Scientist: The target is an acetyltransferase from bacteria, possibly one domain of the full protein, and the binder is a nanobody. Both are numbered sequentially along the chains shown here, not by an antibody scheme.

Target sequence: MSEPTITDVPEQHRYEISVDGVRAGLAAYHDSGDQRDFHHTEIDKAFGGQGLASKLIAYALADTKAAGKQIVPSCSFVEAYVAKHPEYAAQ
Starting nanobody: EVQLVESGGGLVQTGDSLRLSCAASGSTSSFYVMAWFRQAPGKQRELVARVLDSGSAYYADFAKVRFTISRDTAKQTVYLQMSSLRPEDTAVYYCAVYTALYDYWGQGTQVTVSS

The two are predicted to dock like this:
């Protein structure tokens, strides 16, 4: 029961991460054409320090690639994540 | 190392149903997304459907009514149930799986729908 669960919430333009049924954070995006712009990443302070943001972004970028969309890393967390993972830098 | 084995393709008639399977092996894994793509001759490869490990499934517009994607986590297998098949569904169908770092692709299975 301690493994986080990540859920896509396209009607609210975000991915959410939960721990034991409690929402711990989100990654918000805007779609424009074939681009998905990740502009905001947020983890509740109560859940900080557990690597949840990295897990959330890894999941969100994998799904975005599967959807055939290009990743635009507008928020600083996603920008740093993409810089460490060159497979996402290809356009 | 992940290996993907697609099966279930073949020649069918308009209106028939067909079930594609793709089994993933060789690596432990948390596959975040499993998907089916297709490519008809002379066309770009296009997404048919994807299913996330949450169970959420998403479909291309042409597939929404007629196709169902599902996954069996215990077998590391993704399925595509296709019904009411039409000649325009003729294509090579590719299985893809997505992890935190990499996507992996099968070699494809041919689906041919005759009039």

Where does the nanobody sit?

Colleague: Mostly on target helices, at K55, A58, Y59, A62, D63, K65, A66, A67 and E87, with a strand edge at I6, T7 and D8. So the surface mixes small alanines, one aromatic ring and several charges. In the starting nanobody, R50 forms a salt bridge with target D63, D103 forms one with target K65, and Y32, V33 and L52 supply much of the packing. S56 and Y58 hydrogen-bond to target D8. The structures are computer models and the binding effects are predictions scored from those models; nothing here is measured.

Scientist: Take the mutant L101K + D103E, both in CDR3. L101 packs on target H85, and D103 pairs with target K65. What happens?

Colleague: The pair is expected to enhance affinity. E103 keeps the salt bridge with K65, while K101 gives up the H85 packing and lies only lightly against target E87. Lysine's positive charge probably suits that acidic neighbor better than leucine does, but the two substitutions aren't separated. Both enter the baseline.

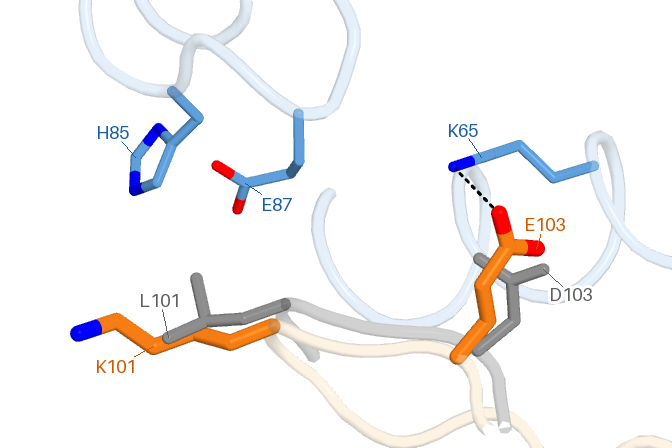
L101K + D103E near target residues K65, H85 and E87, with the old side chains gray, the new ones orange and the target's residues blue. These views use one predicted model apiece and draw its polar contacts as dashes; the text follows the consensus of the predictions, so the two can differ.

Scientist: Now R50S + Y58A in CDR2. R50 bridges to target D63 and packs on A66 and A67, though it also sits near the target's like-charged R36. Y58 hydrogen-bonds to D8 and packs on D8 and P10.

Colleague: This mutant is expected to reduce affinity sharply, and the model no longer settles on a binding arrangement. Serine and alanine are both smaller, and serine has no charge to offer D63. That probably matters, but the pair can't show which loss weighs more. The baseline stands.

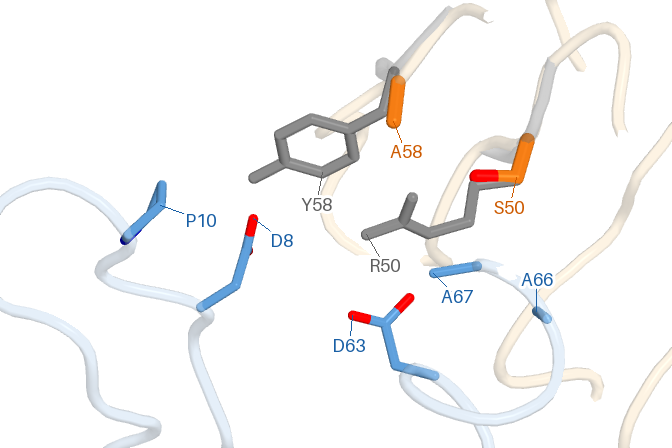
R50S + Y58A laid onto the earlier design's pose, near target residues D8, P10, D63, A66 and A67.

Scientist: Next is A57T + K101T. A57 makes no steady contact with the target, and K101 just grazes E87.

Colleague: A large reduction in affinity is expected, again without a dependable pose. The contacts don't explain so big an effect from two such lightly engaged positions. The baseline is unchanged.

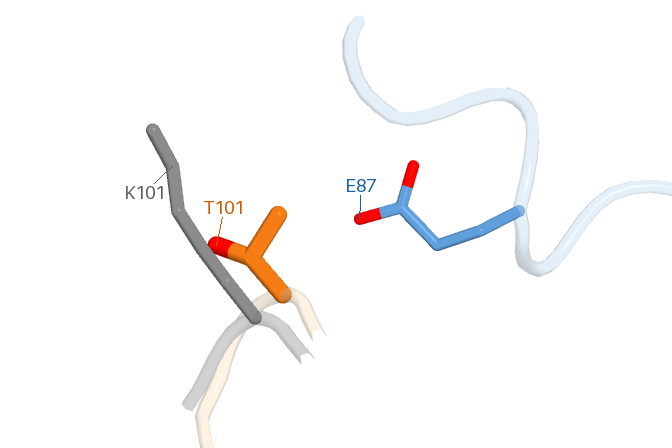
K101T near target residue E87.

Scientist: And K101T by itself, with A57 left alone?

Colleague: It is still expected to reduce affinity, though less drastically than the pair. T101 continues to graze target E87, so the contact hardly changes. What disappears is lysine's positive charge, a plausible reason for the loss. K101 stays in the baseline.

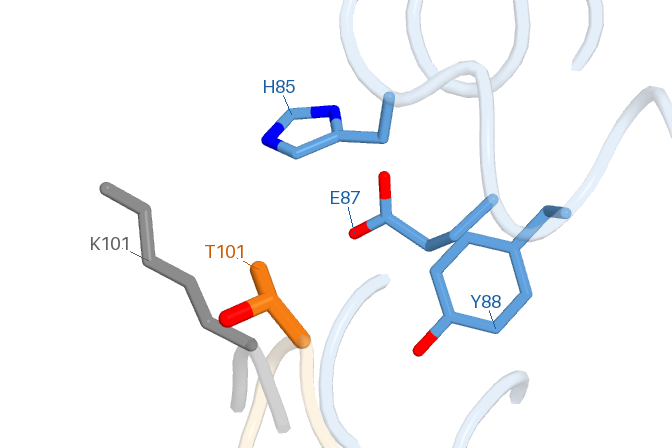
K101T near target residues H85, E87 and Y88.

Scientist: R50L changes only the CDR2 arginine, with its D63 salt bridge and its packing on A66 and A67. Does a greasy side chain do instead?

Colleague: No; affinity is expected to fall steeply, and the modelled interface loses its definition. Leucine could still pack against alanines, but it can't pair with an acid. As a single substitution, this points to the arginine's charge as important, even with target R36 nearby. R50 remains.

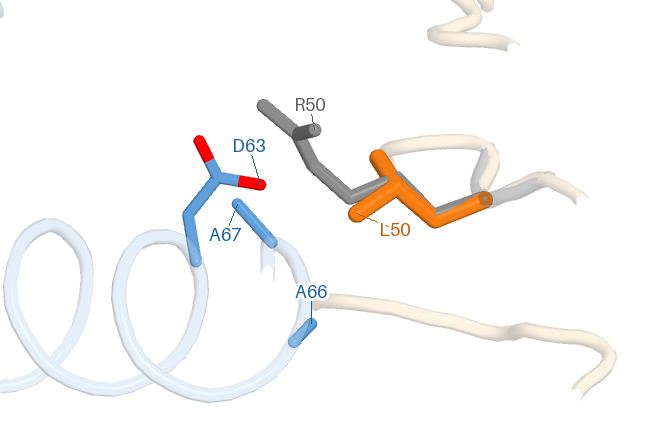
R50L laid onto the earlier design's pose, near target residues D63, A66 and A67.

Scientist: In CDR3, consider Y98A + A100S. Y98 packs on target K65 and A66; A100 lightly touches A58, Y81 and Y88.

Colleague: The double mutant is expected to reduce affinity by a wide margin, with no reliable placement of the nanobody. Losing the large aromatic ring at 98 is the likelier cause, since alanine to serine is a small change, but neither is tested alone. The baseline keeps Y98 and A100.

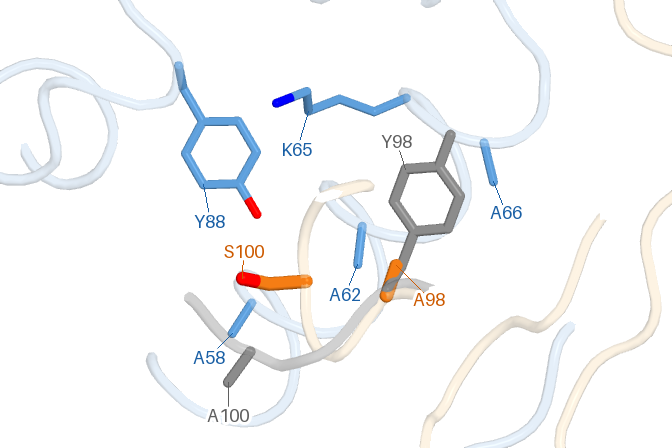
Y98A + A100S laid onto the earlier design's pose, near target residues A58, A62, K65, A66 and Y88.

Scientist: What about S54L + Y58I? Both original residues hydrogen-bond to target D8, and Y58 also packs on D8 and P10.

Colleague: A severe drop in affinity is expected, and no trustworthy pose emerges. Both replacements are hydrophobic and can't hydrogen-bond through their side chains, a poor match for an acidic residue. Which one does the damage is unresolved. Neither is carried forward.

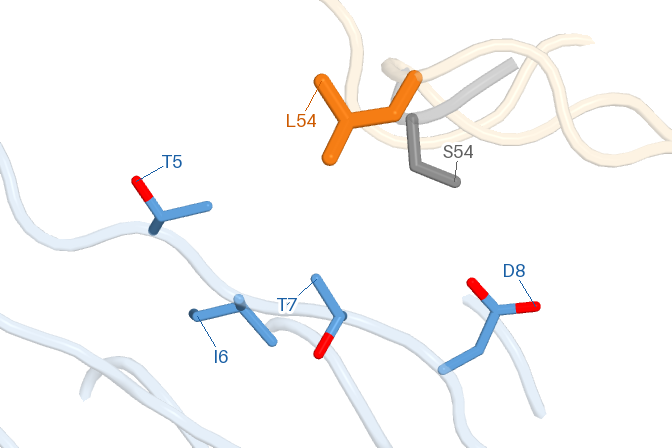
S54L laid onto the earlier design's pose, near target residues T5, I6, T7 and D8.

Scientist: Y58A alone, then, removing the same tyrosine contacts with D8 and P10.

Colleague: It is expected to reduce affinity, but less severely than the pairs that include position 58. The interface persists: A58 has no steady contact, while R50 gains a salt bridge with target D8 and loses its packing on A66 and A67. The small alanine probably leaves too little side chain to replace what the tyrosine supplied. Y58 stays.

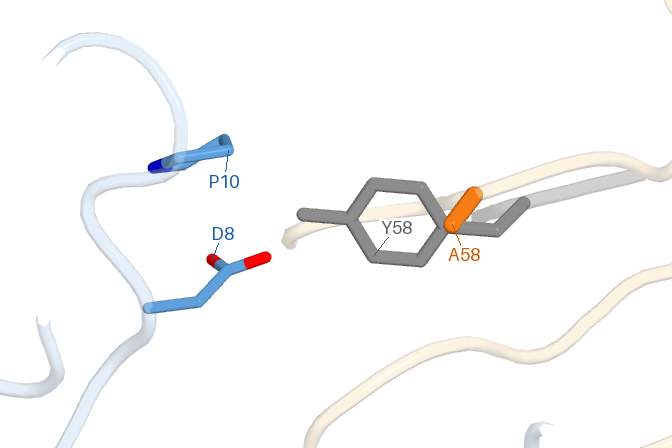
Y58A near target residues D8 and P10.

Scientist: Over to CDR1 and Y32W. Y32 packs on target A58 and Y59.

Colleague: This substitution is expected to enhance affinity. W32 keeps that packing, and its backbone hydrogen-bonds to Y59. Elsewhere R50 now bridges to D8 as well as D63, while S56 and Y58 lose their hydrogen bonds to D8. Tryptophan's larger aromatic surface likely suits this patch, although the wider shifts may contribute. W32 joins K101 and E103 in the baseline.

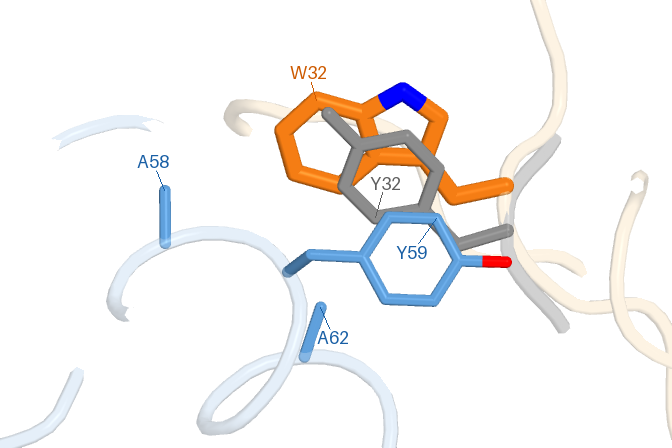
Y32W near target residues A58, Y59 and A62.

Scientist: With W32 present, R50 bridges to both D8 and D63 and packs on D63, A66 and A67. Does R50L fare differently here?

Colleague: It doesn't: affinity is again expected to drop heavily, with no settled pose. Leucine now leaves two acids without a partner, which fits the earlier result. The baseline retains R50.

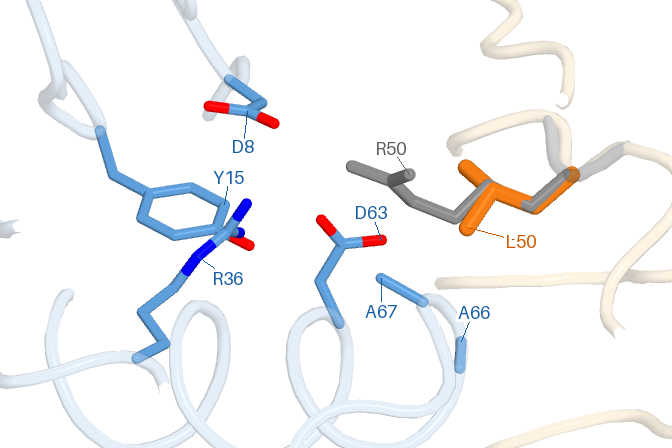
R50L laid onto the earlier design's pose, near target residues D8, Y15, R36, D63, A66 and A67.

Scientist: Suppose the positive charge moves, as in R50H + Y58R. Y58 currently hydrogen-bonds to the backbone of target D8 and packs on D8 and P10.

Colleague: The mutant is expected to reduce affinity greatly, and the model finds no firm interface. Histidine is shorter than arginine and often uncharged, so it is probably a weak substitute opposite two acids. Arginine at 58 evidently doesn't compensate, though its own effect is unknown. Both substitutions are dropped.

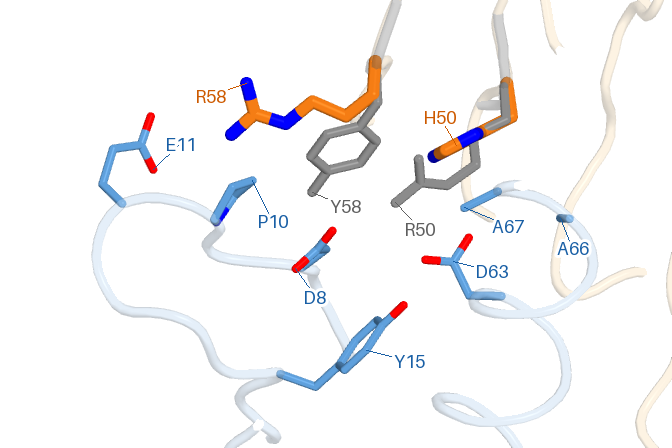
R50H + Y58R laid onto the earlier design's pose, near target residues D8, P10, E11, Y15, D63, A66 and A67.

Scientist: Then S54P + S56A. In this baseline S54 only brushes target T5, I6 and T7, and S56 only brushes T7.

Colleague: Affinity is expected to suffer a major loss, with the pose left undefined. Such light contacts don't account for it. Proline's rigidity may disturb the CDR2 loop, but the pair leaves that open. Both serines remain.

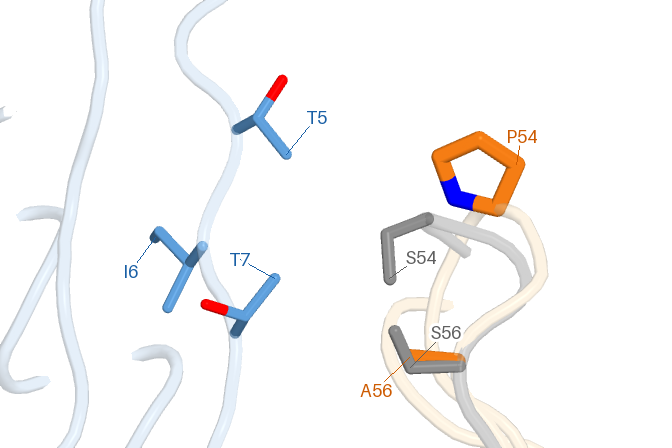
S54P + S56A near target residues T5, I6 and T7.

Scientist: R50N + L52G takes away the double salt bridge and also L52, which packs on target T7 and Y59.

Colleague: It is expected to reduce affinity very substantially, and no convincing complex forms in the model. Asparagine is polar but uncharged, and glycine has no side chain to pack, so both losses are plausible causes. The baseline holds.

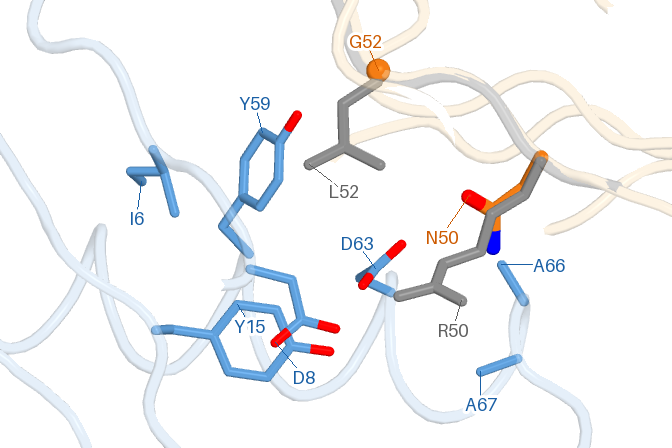
R50N + L52G laid onto the earlier design's pose, near target residues I6, D8, Y15, Y59, D63, A66 and A67.

Scientist: A35E + S54Y adds bulk at two places. A35 lightly touches target A66, and S54 skims T5, I6 and T7.

Colleague: A marked collapse in affinity is expected, with no stable modelled pose. Both new side chains are much larger, and glutamate also brings a charge next to an alanine, so crowding is a reasonable guess. The two effects can't be told apart. A35 and S54 stay.

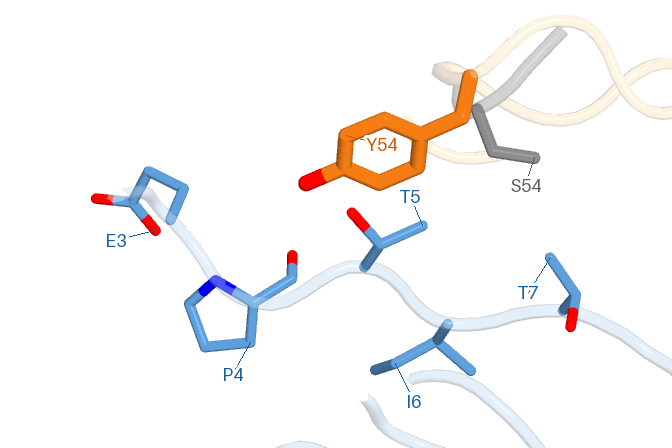
S54Y laid onto the earlier design's pose, near target residues E3, P4, T5, I6 and T7.

Scientist: A57T + Y58L revisits two positions. A57 has no steady contact, while Y58 bonds to the D8 backbone and packs on D8 and P10.

Colleague: Together they are expected to enhance affinity. T57 still has no steady contact, and L58 merely grazes target A67. The gains lie nearby: L52 packs on D8, S54 hydrogen-bonds to T7, and S56 hydrogen-bonds to D8. W32's backbone bond to Y59 and V33's packing on A66 are lost. Perhaps giving up the tyrosine lets its neighbors engage the strand edge better, but the credit belongs to the pair. Both join the baseline.

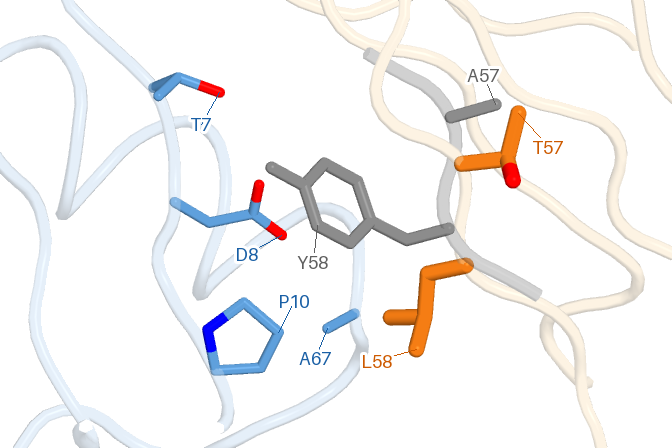
A57T + Y58L near target residues T7, D8, P10 and A67.

Scientist: R50K + T99V keeps a positive charge at 50, where R50 bridges to D8 and D63. T99 barely contacts target A62.

Colleague: Even so, a profound reduction in affinity is expected, and the binding pose is lost. Lysine may not serve both acids as arginine does, but T99V could also be responsible. The baseline is unaltered.

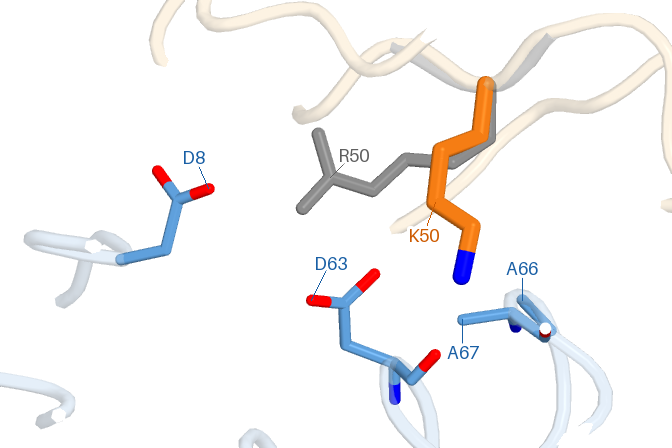
R50K laid onto the earlier design's pose, near target residues D8, D63, A66 and A67.

Scientist: Finally, R50G + S56I removes the arginine side chain and replaces S56, which hydrogen-bonds to D8.

Colleague: That is expected to reduce affinity dramatically, with no credible interface left. Glycine can't pair with the acids and isoleucine can't hydrogen-bond through its side chain, so polar contact with D8 probably suffers twice. The individual shares are unknown.

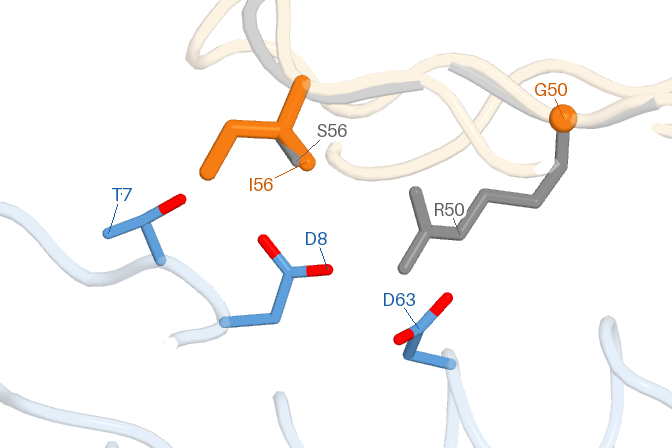
R50G + S56I laid onto the earlier design's pose, near target residues T7, D8 and D63.

Scientist: So which design comes out best?

Colleague: The baseline carrying Y32W, A57T, Y58L, L101K and D103E. Its affinity is expected to be far higher than the starting nanobody's, and its modelled interface is well defined.

Final nanobody: EVQLVESGGGLVQTGDSLRLSCAASGSTSSFWVMAWFRQAPGKQRELVARVLDSGSTLYADFAKVRFTISRDTAKQTVYLQMSSLRPEDTAVYYCAVYTAKYEYWGQGTQVTVSS

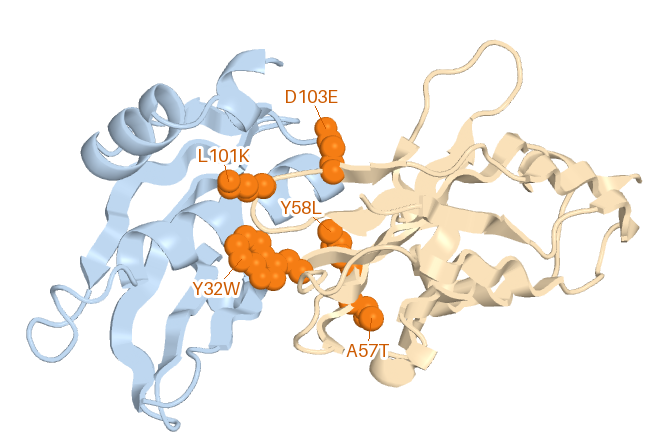
The whole final complex, with the target pale blue, the nanobody pale orange and the side chains that differ from the start shown as orange spheres.

Scientist: What does this target want from a binder?

Colleague: The predictions favor arginine at 50, facing target D8 and D63. Leucine fails there alone in two baselines, and serine, histidine, asparagine, lysine and glycine all fail in pairs. At 32 they favor a broad aromatic, tryptophan over tyrosine, against A58 and Y59. An acid at 103 keeps the K65 salt bridge, and lysine beats threonine at 101, near E87.

Y98 packing on A66 and L52 packing on D8, Y59 and D63 look worth keeping, though both are tested only in pairs. The same doubt covers S54 and S56, whose small polar side chains reach T7 and D8; every replacement tried there fails, always with a partner. Position 58 depends on context: alanine is unfavorable alone, while leucine is favorable alongside T57. Above all, the predictions advise against removing the positive charge at 50, and against trading the small serines of CDR2 for bulky or greasy residues.